# Designing a minibinder against phosphoglycerate mutase

The target is phosphoglycerate mutase from Leptotrichiaceae: MIVYLVRHGKTKWNLEERIQGWADSPLLPDDKSPEKAAEKLKGIHFDYVCSSDLGRAVETKRRILEILGIENEENEHPEFREVGFGVLEGMPISVLKDEYADLWRRYKTYSEDFVPSDFFEGFESVKDVKTRALGKLNEIKKIYGEDSTILVIAHGSIMSILEHDGKEIDEPAVIIENGGVLKLEI

The starting binder has 64 residues: MNFEEFTAEDLYRLAKALARMAERIRNNDELLEEFHKAVRLYMRILRYLMERGLISREAWRKAR

Co-folded model of the target and the binder:
């Protein structure tokens, strides 16, 4: 099964550099990254189109599908949510990048043994993110088959985690830009 | 702040109230400073309780 993952468009909290996770903020109306993602996806046939259930992903899906001329169905899955950051949601990203830089660097090696909720309540482990996301992708594969192609509107950190599944990572992973498109085989 | 003057139950209830307030105000730009302070006070209270064995690690991990 071929999976196209698209990171949602830029939000108010992306601009303000605030941790989002399962919290949500509106898409910036003037940001064109969803439309740029749609241009990259033209000519591809999708057997299934879905998103996470977070508003920024749902609205990005709506804008992309309008350009592609695809009917927008309510195919929204909590299994494709961003990494949950728990108590940190809404706080400046500098809490992770500066105050807890070693923890954040360790997290971005995507070790499944690291339990970040030992440090911050509700901070989701890489193992838990992989379990829910790969579980949903395998359910979709059972329905649509091995030769299917699907589109998923999702989030930066979960997409990076899925991209690096089964790979050794020596340096912290880099997060794809808003509207970025990632192609995976599941 | 001296948390020793409060019962563990009262501190836990206060921490939960701070977390709920923080969640309600995090999208209000006029209350951004209050949001940051509420989150940091919440974290300090729960860390105090966990370090003294007054709440379980499971409860700490599930404080969402």
């Amino acid at each position: 099964m071929i999976v196209y993952l698209v990171r949602h468009g830029k939000t108010k909290w992306n601009l303000e550099e605030r941790i989002q996770g399962w919290a949500d903020s509106p898409l910036l109306p003037d940001d064109k990254s969803p439309e740029k993602a749609a241009e990259k996806l033209k000519g591809i046939h999708f057997d299934y189109v879905c998103s996470s259930d977070l508003g920024r992903a749902v609205e990005t899906k709506r804008r992309i599908l309008e350009i592609l001329g695809i009917e927008n169905e309510e195919n929204e899955h909590p299994e494709f949510r961003e990494v949950g950051f728990g108590v940190l949601e809404g706080m400046p990203i500098s809490v992770l990048k500066d105050e807890y830089a070693d923890l954040w660097r360790r997290y971005k090696t995507y070790s499944e043994d690291f339990v970040p909720s030992d440090f911050f309540e509700g901070f989701e482990s890489v193992k838990d993110v992989k379990t829910r996301a790969l579980g949903k992708l395998n359910e979709i594969k059972k329905i649509y088959g091995e030769d299917s192609t699907i589109l998923v509107i999702a989030h930066g950190s979960i997409m990076s985690i899925l991209e690096h599944d089964g790979k050794e990572i020596d340096e912290p992973a880099v997060i794809i830009e808003n509207g970025g498109v990632l192609k995976l085989e599941i | 702040m001296n948390f020793e003057e409060f019962t563990a139950e009262d501190l836990y209830r206060l921490a939960k109230a701070l977390a709920r307030m923080a969640e309600r105000i995090r999208n209000n730009d006029e209350l951004l400073e209050e949001f940051h302070k509420a989150v940091r006070l919440y974290m300090r209270i729960l860390r105090y309780l966990m370090e003294r064995g007054l709440i379980s690690r499971e409860a700490w991990r599930k404080a969402r």

The site spans three stretches of the target: K12 to A23, G86 to Y100, and V115 to E121. Binder helix 2 lies across target V87, M91 and F120. Helix 1 and the following loop reach target K12, W13 and R18, while helix 3 faces target S117, D118 and E121.

All structures and binding effects here are computed, and none has been checked by experiment. Mutations always refer to the binder, and each variant is compared with its parent, the best design so far.

## Helix 2 along M91 and F120

The first variant is F35K/V39Y. In the parent, F35 rests against target G90 and M91, and V39 also touches M91. The pair is predicted to weaken binding greatly, and no reliable pose emerges. A charge at 35 or extra bulk at 39 may disrupt this nonpolar contact.

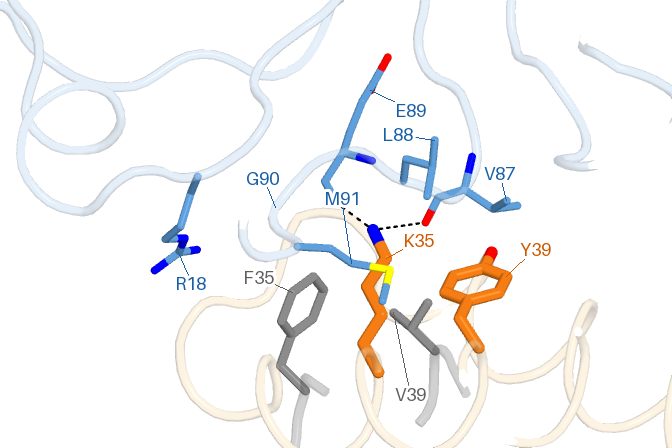
F35K/V39Y near target G90 and M91, with old side chains in gray, new ones in orange and target residues in blue. Each close-up shows one of several predicted models, with close polar atoms joined by dashes; the text goes by what most predictions agree on, which may be fewer bonds.

L46S replaces a leucine that only grazes target E121. Computed binding goes up, and this variant becomes the parent. The serine itself just brushes target F119, but binder R26 gains a salt bridge to target E89, and binder M43 trades target V87 for Y100. A smaller side chain may let the helix settle differently.

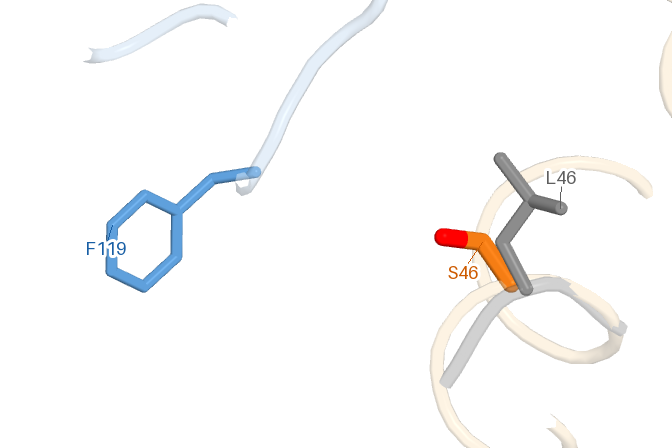
L46S beside target F119, with the old binder laid onto the new pose.

K16R/V39M/M43V changes a lysine at the fringe of target E121, the valine on target M91, and a methionine against target Y100 and F120. It ranks far lower, with no dependable placement. Crowding at 39 or lost reach at 43 could be responsible.

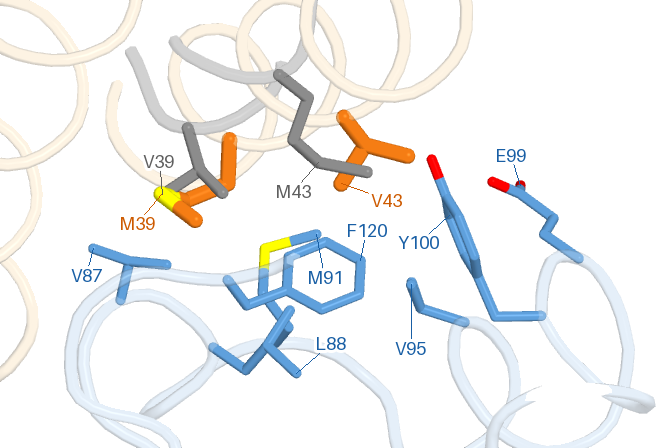
V39M and M43V among target V87, M91, Y100 and F120.

## The flanks at W13 and E99

In N27F/D29R/R64I, the original N27 touches target W13, D29 forms a salt bridge with target K12, and R64 skims target E121. The predicted effect is strongly negative, and the pose becomes uncertain. Arginine facing a lysine may be repulsive, although any of the three mutations could contribute.

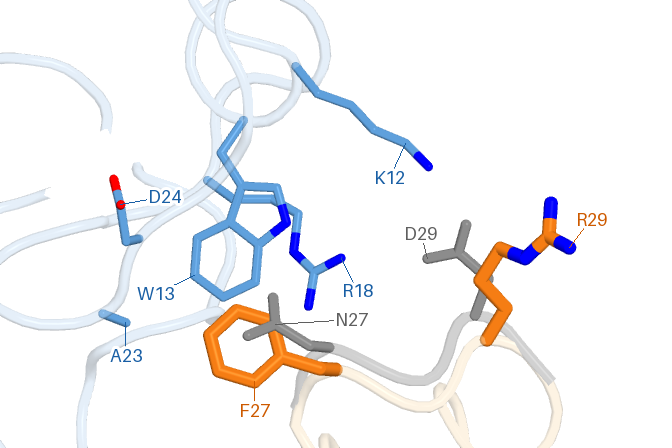
N27F and D29R near target K12, W13 and R18.

F35V/R40Q alters the ring on target G90 and M91 and the arginine paired with target E99. Computed binding drops sharply, leaving no trustworthy pose. Valine plausibly covers too little of the surface that phenylalanine occupies, but its effect is not isolated.

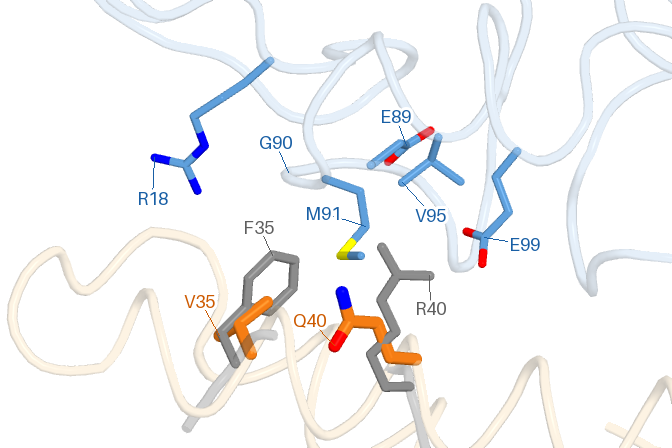
F35V/R40Q beside target G90, M91 and E99.

R26N changes an arginine that lies along target W13, A23 and E89, pairs with E89's charge, and makes a backbone hydrogen bond to target R18. This single mutation is predicted to be highly deleterious. The model finds no convincing pose, perhaps because asparagine is too short to span this surface.

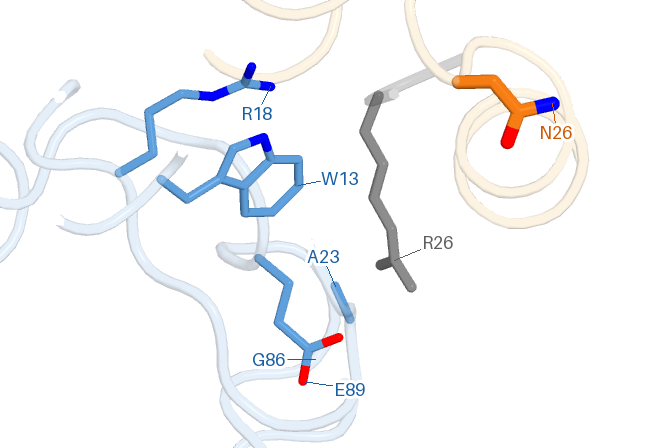
R26N near target W13, R18, A23 and E89, with the variant laid onto the earlier design's pose.

## Around Y100 and F119

D29T/R47H/R57Y removes the salt bridge to target K12, a hydrogen bond to target Y100, and an arginine contact with target D118. The combination is predicted to be neutral, so the parent stays. H47 leans on target Y100 and F119, while T29 and Y57 make no lasting contact. Either the old interactions matter little or the new packing offsets their loss.

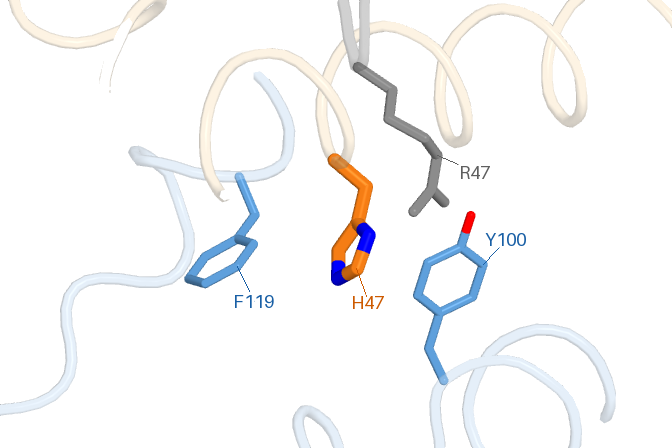
R47H next to target Y100 and F119.

L32Y/R47V replaces a leucine in slight contact with target R18 and the arginine hydrogen-bonded to target Y100. It is predicted to strengthen binding, and both mutations carry forward. Y32 now lies against R18, and V47 meets target F120. Binder A19, Y42 and M43 also gain contacts with target V87, F120 and L88, respectively. Broader nonpolar packing is a likely explanation, though neither mutation can be credited alone.

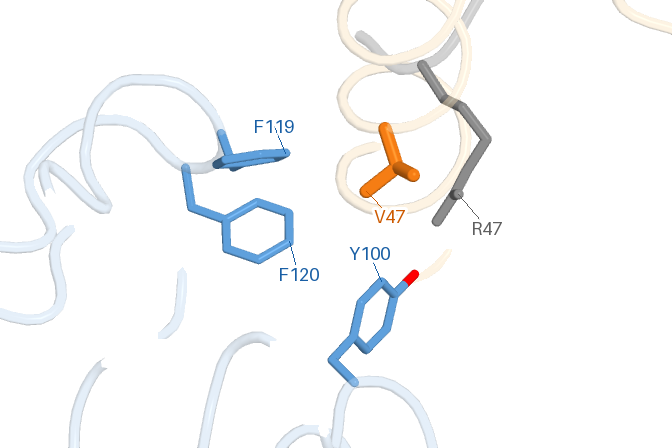
R47V beside target Y100, F119 and F120.

Next comes F35W/S46D. Parent F35 covers target G90 and M91, while S46 now touches target F120 and hydrogen-bonds to the backbone of target F119. The variant ranks much lower. W35 keeps the same partners, but D46 loses the hydrogen bond and scarcely reaches either ring. Aspartate may fit poorly beside aromatic groups and backbone carbonyls, or the larger tryptophan may displace the helix.

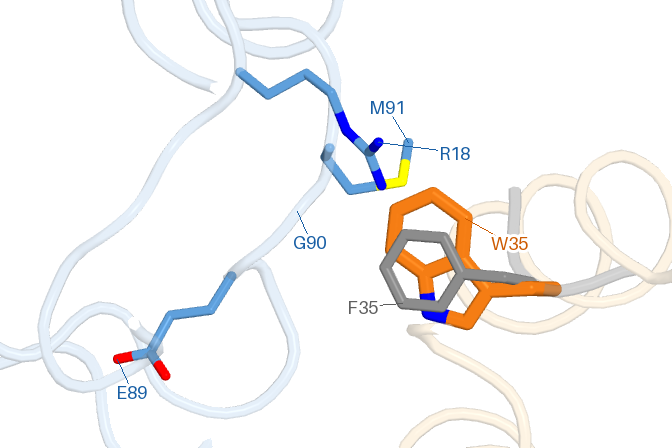
F35W near target R18, E89, G90 and M91.

## The E89 to P92 loop and nearby residues

F35T/V39S substitutes small polar residues for F35, on target G90 and M91, and V39, here touching target V87 and M91. Computed binding goes far down. T35 has no persistent contact and S39 retains only M91, suggesting that this patch needs nonpolar cover.

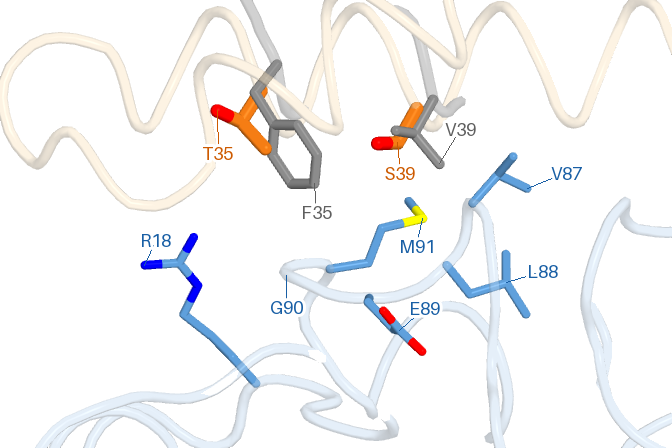
F35T/V39S facing target V87, G90 and M91.

R26F/Y32F changes the arginine paired with target E89 and the tyrosine against target R18. Predicted binding is essentially unchanged, and the parent is kept. F26 loses the salt bridge but rests on target W13 and A23, preserving the backbone hydrogen bond to R18. F32 contacts target R18 and P92. Set beside R26N, this suggests that size matters more than charge at 26.

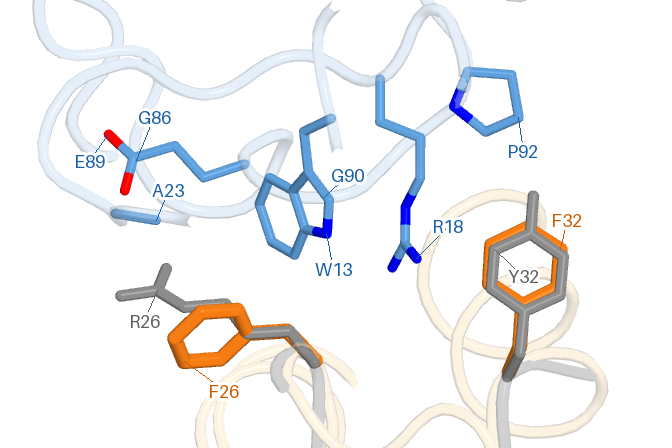
R26F/Y32F among target W13, R18, A23, E89 and P92.

R40E reverses the charge of a residue that touches target M91 and forms a salt bridge with target E99. The variant ranks about level with the parent and is not adopted. E40 now sits near the like charge of E99, so the original bridge apparently adds little, perhaps because water screens it.

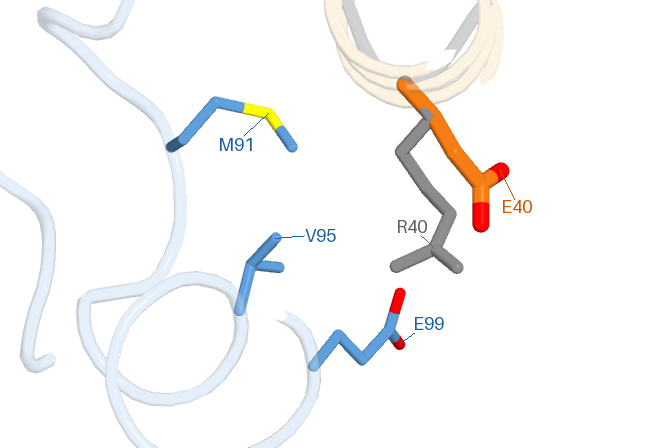
R40E near target M91, V95 and E99.

## The V95 and Y100 surface and the periphery

D29E/M43W/R61N affects three regions. D29 pairs with target K12 and R18, M43 nestles among target L88, V95, Y100 and F120, and R61 touches target S117 and pairs with D118. The predicted effect is large and negative. E29 and N61 lose steady contact, while W43 gives up L88 and V95 and gains target L103 and F119. The rigid ring may fit poorly, but the lost salt bridges could also matter.

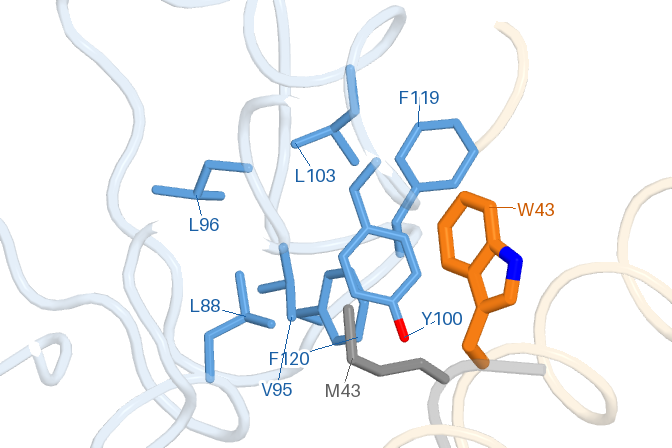
M43W among target L88, V95, Y100, L103, F119 and F120.

In E5D/H36Q/R44K, the original E5 has no regular target contact, H36 lies on target M91 and P92, and R44 grazes target Y100. The set is predicted to be beneficial and becomes the parent. Contacts at these positions stay the same, although binder Y32 gains target P92 and binder W60 gains target D118. The contacts offer no clear explanation for the gain.

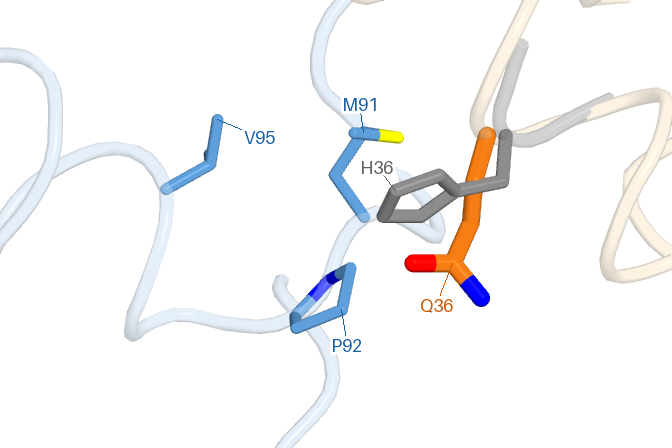
H36Q beside target M91, P92 and V95.

R26G/M43L/R64K changes the arginine paired with target E89, the methionine among target L88, V95, Y100 and F120, and a terminal arginine now lacking steady contact. It is predicted to weaken binding substantially. K64 gains hydrogen bonds to target S117 and a salt bridge to target E121. However, G26 only brushes target W13, L43 loses V95, and binder F35 leaves target G90 and M91. These losses probably outweigh the new bonds at the terminus.

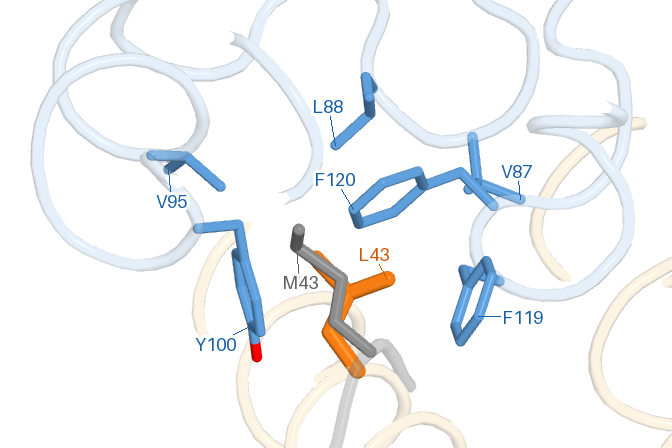
M43L near target L88, V95, Y100 and F120.

## What the target asks of a binder

The best design carries E5D/L32Y/H36Q/R44K/L46S/R47V. It ranks far higher than the start, and its modelled interface is confident.

Its sequence is: MNFEDFTAEDLYRLAKALARMAERIRNNDELYEEFQKAVRLYMKISVYLMERGLISREAWRKAR

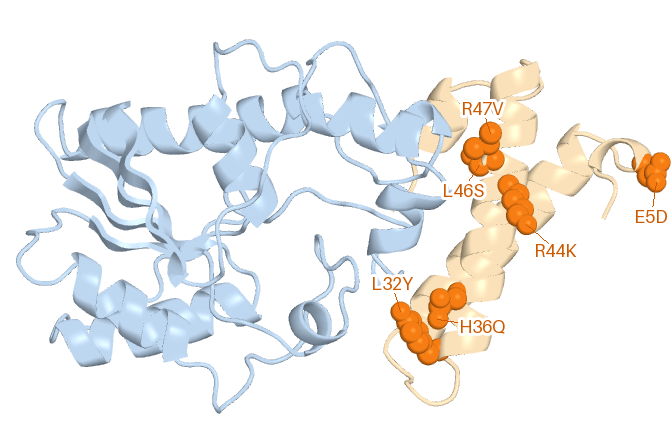
The final complex, with the target in pale blue, the binder in pale orange and side chains that differ from the start as orange spheres.

The predictions favor an interface centered on binder helix 2, with phenylalanine at 35 and valine at 39 against target M91, and flexible methionine at 43 among target L88, V95, Y100 and F120. Every variant altering these positions ranks far lower, although each includes several mutations. Small, uncharged serine suits position 46, beside the backbone of target F119. An aromatic residue at 32 against target R18 and valine at 47 against target F120 are favored together.

On helix 1, the models prefer a large side chain at 26, either arginine reaching target E89 or phenylalanine covering target W13. Salt bridges from positions 29 and 40 appear less important. The predictions argue against shortening residue 26, placing polar side chains at 35 and 39, introducing aspartate at 46 alongside a larger ring at 35, or trading central packing for polar contacts at the edge.